Student: The target is the addiction module antidote protein from Gammaproteobacteria: MTDKLIPFDIVDYLDSEEAIAEYLSQVQAEGDPDELQRALIYVAKAREILRAKSERSSLDIKPAE

The starting antibody Fv, numbered sequentially along each chain, is: VH: QVQLVQSGAEVKKPGASVKVSCKASGYNFVFNFINWMRQAPGQGLEWMGWIVPISRETKYADKFQGRVTFTLDTSISTAYMELSRLRSDDTAVYYCAKSTINNSRPFSYWGQGTLVTVSS VL: DVVMTQSPLSLPVTLGQPASISCRSSQSLLYSDGKNYLHWYLQKPGQSPQLLIYKASRRFSGVPDRFSGSGSGTDFTLKISRVEAEDVGVYYCMQDLQEPYTFGQGTKLEIK

Here is the predicted structure of the unmutated complex.
Amino acid sequence: MTDKLIPFDIVDYLDSEEAIAEYLSQVQAEGDPDELQRALIYVAKAREILRAKSERSSLDIKPAE
Amino acid sequence: QVQLVQSGAEVKKPGASVKVSCKASGYNFVFNFINWMRQAPGQGLEWMGWIVPISRETKYADKFQGRVTFTLDTSISTAYMELSRLRSDDTAVYYCAKSTINNSRPFSYWGQGTLVTVSS
Amino acid sequence: DVVMTQSPLSLPVTLGQPASISCRSSQSLLYSDGKNYLHWYLQKPGQSPQLLIYKASRRFSGVPDRFSGSGSGTDFTLKISRVEAEDVGVYYCMQDLQEPYTFGQGTKLEIK
């Protein structure tokens, strides 16, 4: 909690590339370089989660064949 | 263009409730949070709490806990503040204001304010 | 609660002259990210407040460069290099490091 001023994790809501693109569009429109830098960190985490889900799905399909 | 448009002025009797609306446009409603403030006549600003639209999480300042409720209708990008058991010292202009979810620029845009008058 | 104290509370200024407003907090507003969670707002007569300066020193979009903010920790200053008629109103500092978020009492700037 010490690294969050509001007890809320935006990464949990960036669950698709469409959600990520919309989030980044809003952050870019605000024009704050520090906010953009933080947002890119959150997006990187969200994309890592999306890749991990895709890799599990692919592995699950192949072994059961 | 970011815009927050609030409902019109209200006159209430002590013990009643009031519900103020705040309709947002020009930004993505769910990636920003809404704060509520009030300003008694001739006085300074007082924070009442916030609501996060995407999670529906709320925080109320202790002074208002038990009397205030924040709600949303995300389909029309609208936030609501309801204050119950009104007293004469609840007479104030009530404001909504948006902040980004990262809280980088708090209260970056404000509604026009809603005067609530509580009198017997 | 973090108490925010502004001085002066009333600030009569001659057009074209500089103005300076002080804000002191009862606790440090410097967070572990190296930023001060102190912001300045102007409420012009009959209007809603508007954001001027955020994170102590950053000008919000559309705010003229005659406005500047400085300070760290517990002591902050808003400066207007040359006051114009449109600058009349009440200036508030606000902190959002700790809930409840709190405002200073306001500084009323007037043209004398």
């Amino acid at each position: 909690m010490t690294d969050k001023l509001i007890p809320f994790d935006i990464v949990d809501y960036l669950d698709s590339e469409e959600a990520i693109a919309e989030y980044l569009s809003q952050v870019q429109a605000e024009g704050d370089p520090d906010e953009l830098q933080r947002a890119l960190i959150y997006v990187a985490k969200a994309r890592e989660i999306l890749r991990a889900k895709s890799e599990r799905s692919s592995l699950d399909i192949k072994p059961a064949e | 263009q970011v815009q927050l448009v609030q409902s019109g002025a209200e006159v209430k009797k002590p013990g009643a409730s009031v519900k103020v609306s705040c309709k947002a446009s020009g930004y993505n409603f769910v990636f920003n949070f809404i704060n509520w403030m009030r300003q008694a006549p001739g006085q300074g600003l007082e924070w009442m709490g916030w609501i996060v639209p995407i999670s529906r999480e709320t925080k109320y300042a202790d002074k208002f806990q038990g009397r205030v409720t924040f709600t949303l209708d995300t389909s029309i990008s609208t936030a609501y503040m309801e204050l119950s058991r009104l007293r004469s010292d609840d007479t104030a202009v009530y404001y909504c204001a948006k902040s980004t979810i990262n809280n980088s620029r708090p209260f970056s845009y404000w509604g026009q304010g809603t005067l609530v008058t509580v009198s017997s | 609660d973090v108490v925010m104290t502004q001085s002066p509370l009333s600030l009569p200024v001659t057009l074209g002259q500089p103005a300076s407003i002080s804000c002191r907090s009862s606790q440090s507003l410097l967070y572990s990210d190296g930023k001060n969670y102190l912001h300045w707002y102007l409420q012009k007569p009959g209007q809603s407040p508007q954001l001027l300066i955020y994170k102590a020193s950053r000008r919000f979009s559309g705010v003229p460069d005659r406005f500047s903010g400085s300070g760290s920790g517990t002591d902050f200053t808003l400066k207007i290099s040359r006051v114009e008629a449109e600058d009349v109103g009440v200036y508030y500092c606000m902190q959002d490091l700790q809930e409840p978020y709190t405002f200073g009492q306001g500084t009323k700037l007037e043209i004398k």

Tutor: All the structures and binding effects here come from computed predictions, not measurements.

Student: Can I order heavy S55L+T100Y without worrying about losing binding?

Tutor: No, predicted binding drops. In the starting design, heavy Ser55 in CDR-H2 rests against target Phe8 and Tyr13, and heavy Thr100 in CDR-H3 against target Glu30 and Glu35. The mutant cannot be placed reliably on the target. Both replacements are larger, so crowding is plausible, but this step cannot separate their effects. The start remains the parent sequence.

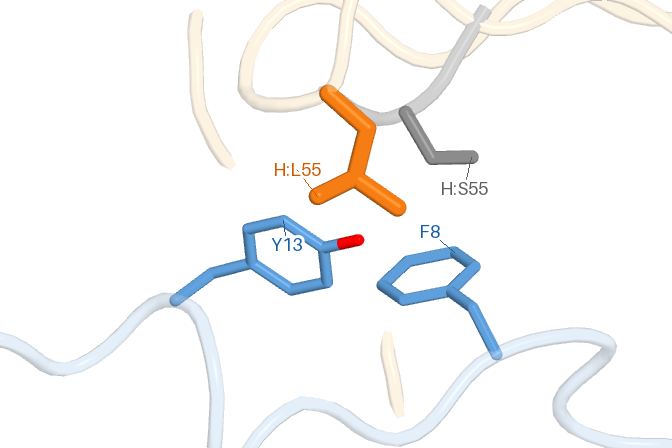
Heavy S55L beside target Phe8 and Tyr13, with the old side chain gray, the new one orange and target residues blue. Dashes in these pictures mark polar contacts in a single prediction; the discussion ignores those that don't recur across predictions.

Student: Can heavy Y27H+N103M be regarded as beneficial for engaging the target?

Tutor: No, it is predicted to be inconsequential. Heavy Tyr27 in CDR-H1 and Asn103 in CDR-H3 only graze target Gln26 and Leu5, respectively, and their replacements make fuller contact. Heavy Asn32 also gains a hydrogen bond to target Gln26. However, light Tyr31 loses contact with target Leu5 and its bond to the Asp3 backbone, perhaps cancelling the gains. Neither mutation is kept.

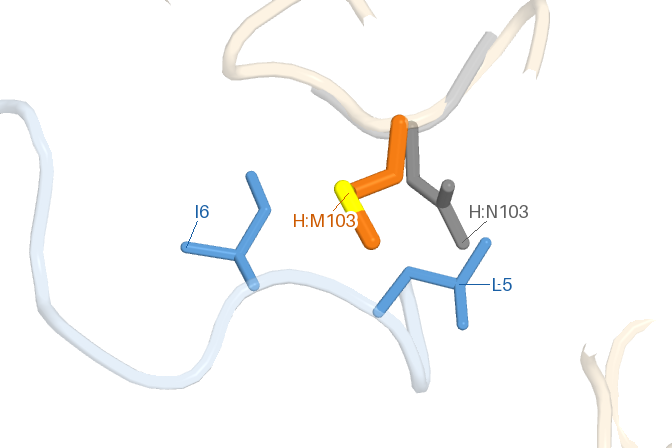
Heavy N103M with target Leu5 and Ile6.

Student: Is heavy S55L alone likely to gain or lose affinity?

Tutor: It is expected to lose affinity. Serine fits against target Phe8 and Tyr13, whereas leucine leaves no trustworthy model of the complex. Leucine often suits aromatic neighbors, so I infer that space is the problem. This mutation is harmful by itself and is dropped, while the effect of heavy T100Y stays unknown.

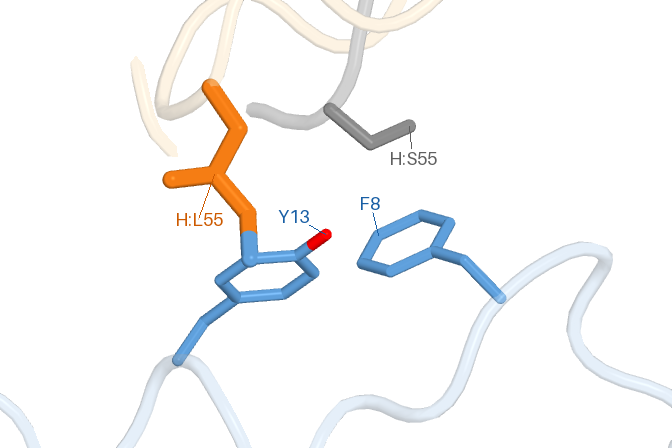
Heavy S55L next to target Phe8 and Tyr13.

Student: Does heavy F31I reduce how well the binder holds onto the target?

Tutor: Yes, the modelled hold is reduced. Heavy Phe31 in CDR-H1 nestles among target Ile10, Leu14, Glu22 and Tyr23, a largely hydrophobic patch. With isoleucine, the binding arrangement becomes uncertain. A smaller, branched side chain probably cannot cover the surface that the flat ring spans, so phenylalanine stays.

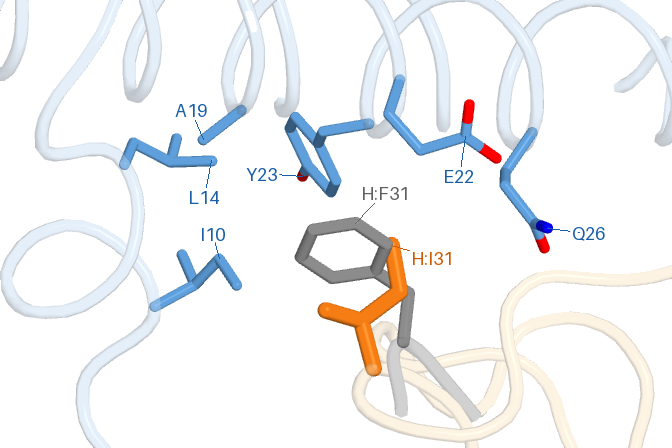
Heavy F31I among target Ile10, Leu14, Glu22 and Tyr23.

Student: Is light Y31F worse at binding than the parent sequence?

Tutor: No, they are predicted to be comparable. Light Tyr31 in CDR-L1 hydrogen-bonds to the backbone of target Thr2 and Asp3 and lies against Asp3 and Leu5. Phenylalanine lacks the hydroxyl and merely brushes target Asp3. Those bonds near the target's N-terminus therefore seem to contribute little. The parent sequence is unchanged.

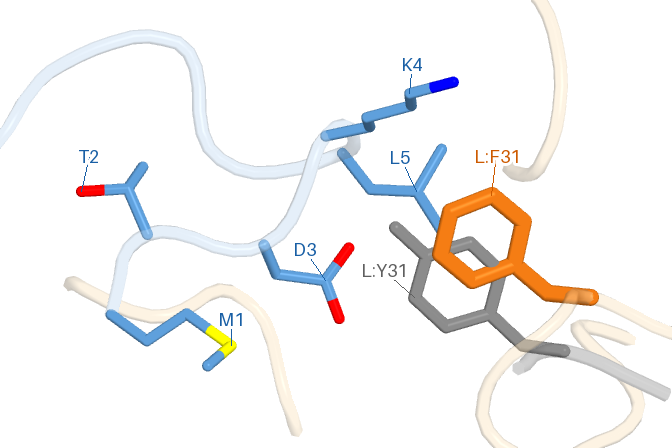
Light Y31F near target Thr2, Asp3 and Leu5.

Student: Would heavy V30R+S55A be a step backward for this binder?

Tutor: No, the predictions make it a step forward. Heavy Val30 in CDR-H1 has no lasting contact, while arginine reaches target Glu22 and forms a salt bridge. Heavy Ala55 keeps serine's contacts with target Phe8 and Tyr13, offering those rings a small, nonpolar surface. Elsewhere, heavy Phe31 picks up target Gln26, and heavy Arg105 stops resting against target Glu30. Either mutation could be responsible, and both enter the parent sequence.

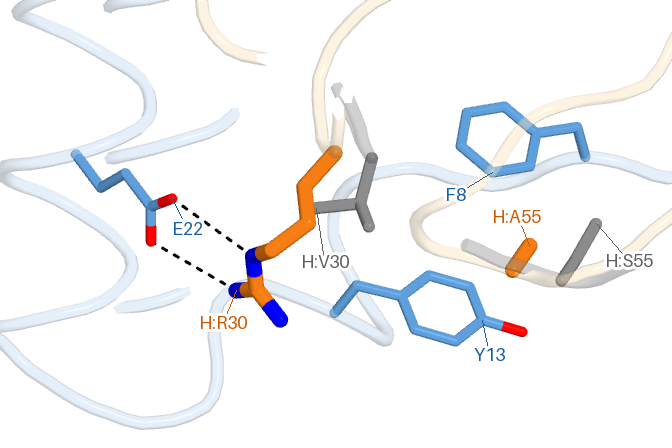
Heavy V30R+S55A with target Phe8, Tyr13 and Glu22.

Student: Can I order light R58K without risking binding?

Tutor: Yes, binding is expected to hold steady. Light Arg58 in CDR-L2 forms salt bridges with target Asp32 and Asp34. Lysine retains the one to Asp34, and heavy Ile101 gains contact with target Ile10. Either positive side chain appears adequate beside these acidic residues, and the mutation is not carried forward.

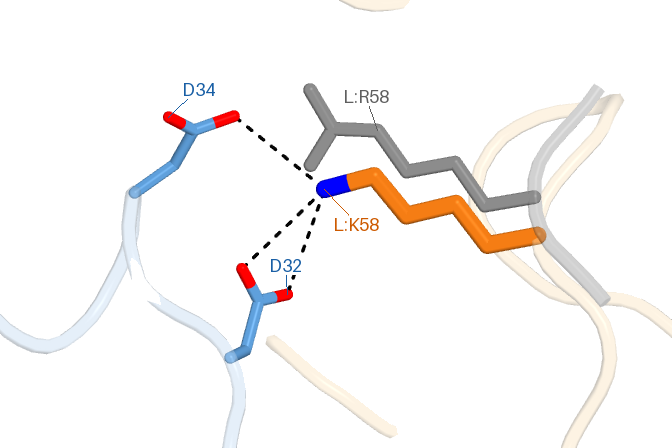
Light R58K beside target Asp32 and Asp34.

Student: Does heavy R105S + light Y37F count as beneficial?

Tutor: No, its computed effect is negligible. Heavy Arg105 in CDR-H3 hydrogen-bonds to the backbone of target Glu30, which serine hardly reaches. In CDR-L1, light Tyr37 skims target Arg38, whereas phenylalanine settles against target Leu5. Heavy Ser104 also gains contact with target Asp32. The new packing may offset the lost bond, or none of these contacts may matter much. Neither mutation is kept.

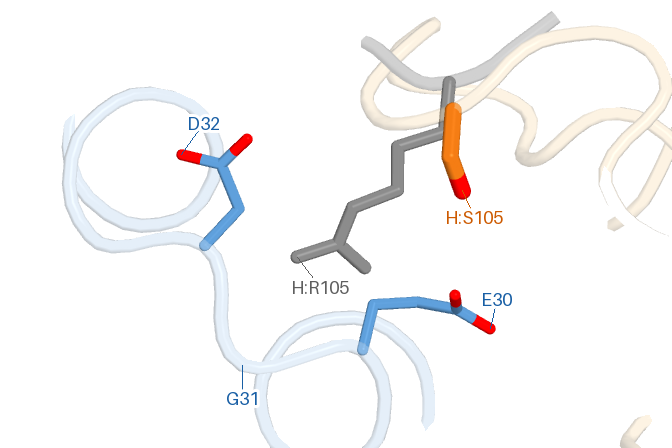
Heavy R105S with target Glu30, Gly31 and Asp32.

Student: Should I expect heavy I101F to gain or lose affinity?

Tutor: It is predicted to lose affinity. Heavy Ile101 in CDR-H3 sits against target Phe8 and Tyr23. Phenylalanine keeps both and adds target Ile10, while heavy Arg105 gains target Asp32 and heavy Phe31 loses target Gln26. These contacts do not readily explain the decline, though the rigid ring may fit less comfortably. Isoleucine stays.

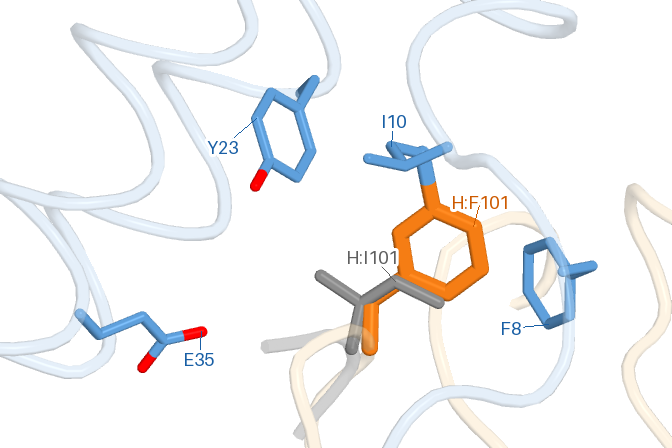
Heavy I101F among target Phe8, Ile10, Tyr23 and Glu35.

Student: Does heavy I54Y+N102Y loosen the hold on the target?

Tutor: Yes, the predicted hold is weaker. Heavy Ile54 in CDR-H2 lies against target Phe8 and Tyr13. Heavy Asn102 in CDR-H3 hydrogen-bonds to target Tyr23 and the Glu35 backbone. With both tyrosines, no dependable binding geometry emerges. Either ring could be too bulky for its site, and the pair is discarded.

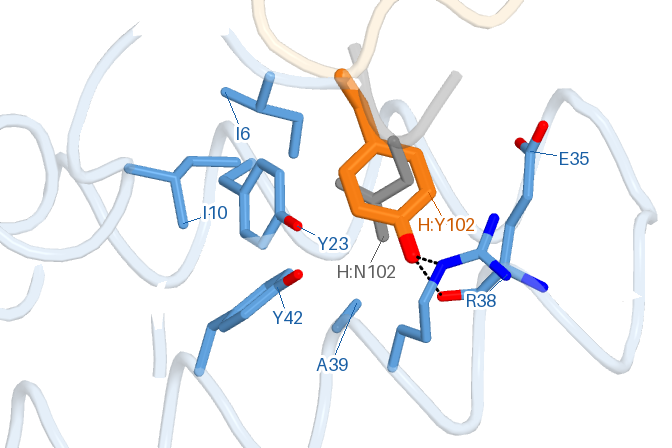
Heavy N102Y near target Tyr23, Glu35, Arg38 and Tyr42.

Student: Does light K55D bind less well than the parent sequence?

Tutor: No, their modelled binding is similar. Light Lys55 in CDR-L2 sits near target Arg38, another positive charge. Aspartate removes that pairing but finds no stable partner. Light Asp33 loses its salt bridge to target Arg38, while heavy Arg105 gains one to target Glu35. The charge interactions seem to be reshuffled without net benefit, so lysine remains.

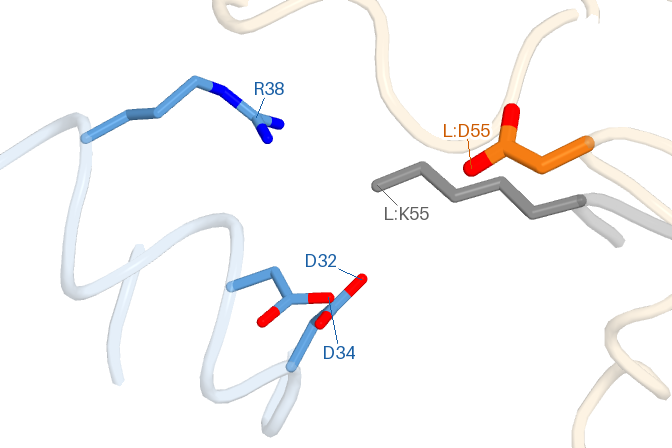
Light K55D with target Asp32, Asp34 and Arg38.

Student: Would heavy A55Y+E57F set this binder back?

Tutor: Yes, predicted binding worsens greatly. In CDR-H2, heavy Ala55 lies against target Phe8 and Tyr13, which heavy Glu57 only grazes. The double mutant has no reliable placement and is rejected. Crowding by tyrosine would agree with the leucine result at heavy position 55, although exchanging the glutamate for a ring may contribute too.

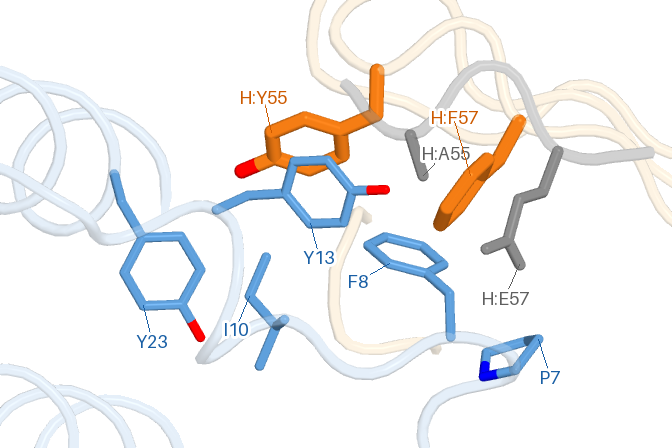
Heavy A55Y+E57F beside target Pro7, Phe8 and Tyr13.

Student: Can I order light S32R without fear of weaker binding?

Tutor: Yes, predicted binding stays level. Neither serine nor arginine at this CDR-L1 position makes persistent contact with the target, so the added charge has no evident partner. Light Tyr31 loses its bond to the backbone of target Asp3, again at little apparent cost. The parent sequence stands.

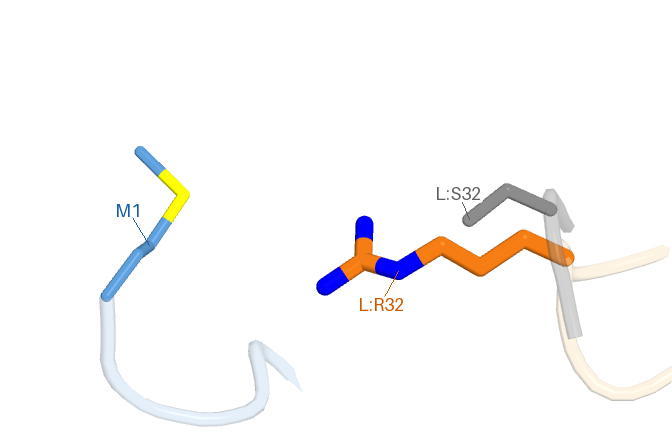
Light S32R with target Met1.

Student: Can heavy N28S be considered beneficial for engagement?

Tutor: Yes, it is predicted to be beneficial. Heavy Asn28 in CDR-H1 hydrogen-bonds to target Glu22 and, through its own backbone, to target Gln26. Serine preserves both bonds and rests against Glu22 as well as Gln26. Nearby, heavy Arg30 gains a salt bridge to target Glu18, heavy Asn32 bonds to target Gln26, and heavy Phe31 trades target Gln26 for Ala19. The shorter side chain may let the loop sit closer. It joins the parent sequence.

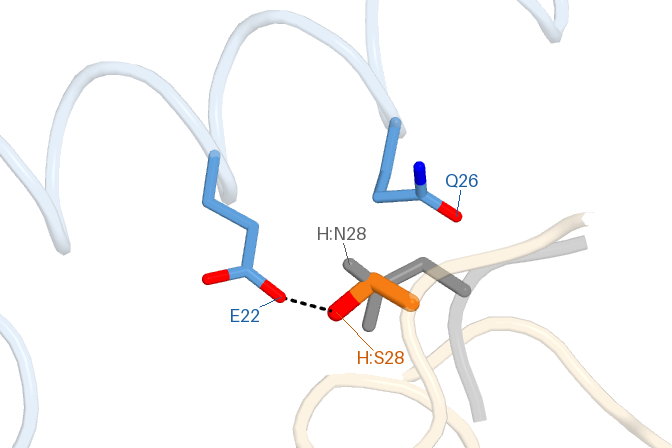
Heavy N28S beside target Glu22 and Gln26.

Student: Is heavy F31I + light L97K likely to gain or lose affinity?

Tutor: A loss is expected. Heavy Ile31 retains target Glu22 and Tyr23 and adds Gln26, but gives up the ring's contacts with Ile10, Leu14 and Ala19. Heavy Arg30 also loses its bridge to target Glu18. Light position 97 in CDR-L3 scarcely reaches target Leu5 with either side chain. Since heavy F31I also does harm alone, lost hydrophobic coverage is the likelier cause. Neither mutation is kept.

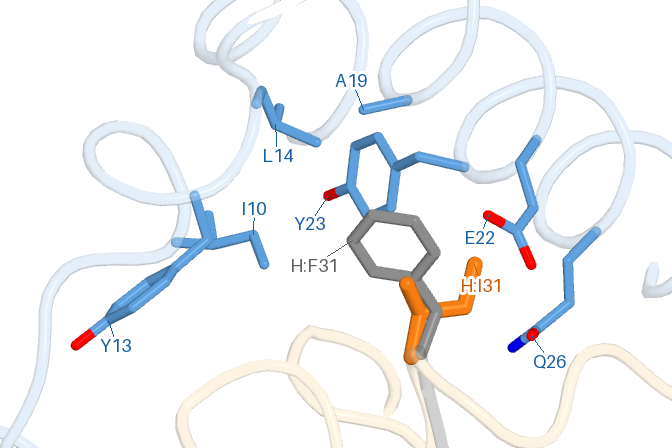
Heavy F31I with target Ile10, Leu14, Ala19, Glu22, Tyr23 and Gln26.

Student: Does heavy Y27I+V52M weaken the binder's hold?

Tutor: No, the computed hold is essentially unaffected. Heavy Ile27, like the tyrosine, only brushes target Gln26, and heavy Met52 in CDR-H2 meets target Phe8 as valine does. Salt bridges from light Asp33 to target Arg38 and from light Lys55 to target Glu35 disappear without an evident penalty. Flexible methionine seems to be accommodated, but the parent sequence stays as it is.

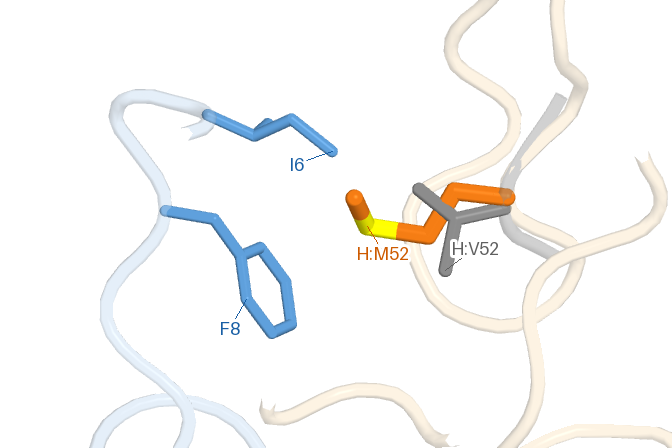
Heavy V52M near target Ile6 and Phe8.

Student: Is light Y31R+Y37R a worse binder than the parent sequence?

Tutor: No, they are comparable in the predictions. Both CDR-L1 tyrosines touch target Leu5, and light Tyr31 now bonds to the backbone of target Lys4. Light Arg31 lies along target Asp3 and Leu5 without that bond, light Arg37 has no consistent contact, and light Ser32 gains a hydrogen bond to target Asp3. This region apparently does not require aromatic rings. The pair is not adopted.

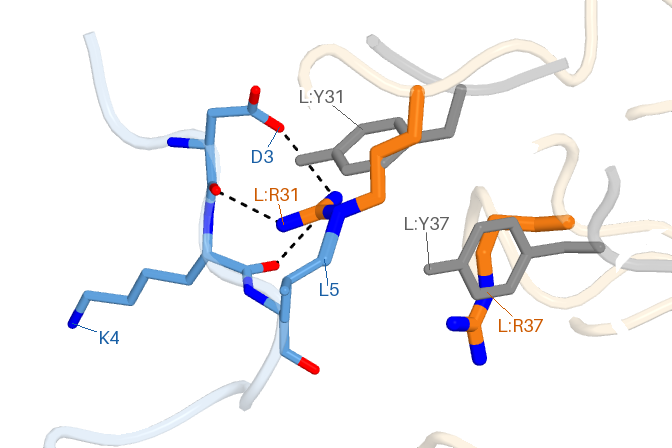
Light Y31R+Y37R with target Asp3, Lys4 and Leu5.

Student: Would heavy N102T+S108N be a step backward?

Tutor: No, it is a large predicted step forward. In CDR-H3, heavy Thr102 gives up asparagine's hydrogen bond to target Tyr23, keeps contact with Glu35 and adds Val27, a good match for threonine's methyl group. Heavy Thr100 also reaches target Val27, heavy Ile101 gains target Ile6, and heavy Asn103 bonds to the backbone of target Asp3, while some contacts with target Glu30 and Glu35 are lost.

Heavy position 108 has no regular target contact before or after. That suggests threonine reseats the loop, but the mutations are not tried separately, and an indirect effect of heavy Asn108 remains possible. Both are kept.

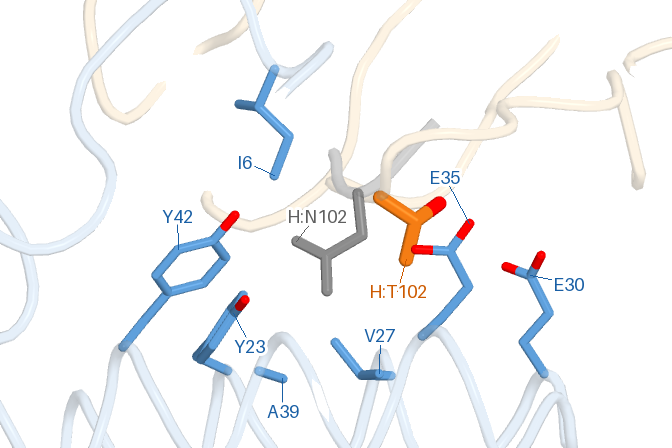
Heavy N102T among target Tyr23, Val27, Glu30 and Glu35.

Student: Which design ranks best overall?

Tutor: The one carrying heavy N28S+V30R+S55A+N102T+S108N, with the light chain unchanged. Its predicted binding is far better than that of the start, and its interface is modelled with confidence: VH: QVQLVQSGAEVKKPGASVKVSCKASGYSFRFNFINWMRQAPGQGLEWMGWIVPIARETKYADKFQGRVTFTLDTSISTAYMELSRLRSDDTAVYYCAKSTITNSRPFNYWGQGTLVTVSS VL: DVVMTQSPLSLPVTLGQPASISCRSSQSLLYSDGKNYLHWYLQKPGQSPQLLIYKASRRFSGVPDRFSGSGSGTDFTLKISRVEAEDVGVYYCMQDLQEPYTFGQGTKLEIK

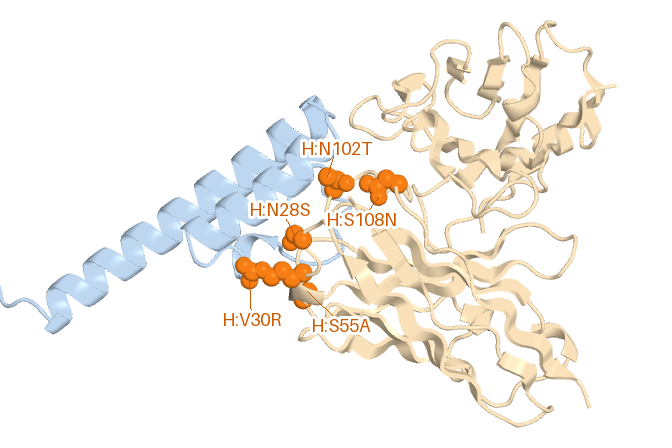
The whole final complex, with the target pale blue, the binder pale orange and side chains that differ from the start as orange spheres.

Student: What does this target want from a binder?

Tutor: The predictions favor a closely fitted hydrophobic center supplied by the heavy chain. They prefer phenylalanine over isoleucine at heavy position 31, covering target Ile10, Leu14, Ala19 and Tyr23, but the reverse at heavy 101, against target Ile6, Phe8, Ile10 and Tyr23. Around target Phe8 and Tyr13, they favor nonpolar side chains at heavy 52 and 54 and a small one, such as alanine, at heavy 55.

Beside that center, they favor serine at heavy 28, bonding to target Glu22 and Gln26. Arginine at heavy 30, facing target Glu22, and compact threonine at heavy 102, against target Val27, also belong to the best design, though each is supported only as part of a pair.

The light chain offers positive charges to target Asp32, Asp34 and Glu35, but mutations confined to that chain leave predicted binding about level. The things to avoid are bulk at heavy 55, losing the ring at heavy 31, adding one at heavy 101 and, less certainly, large aromatics at heavy 54, 57, 100 and 102.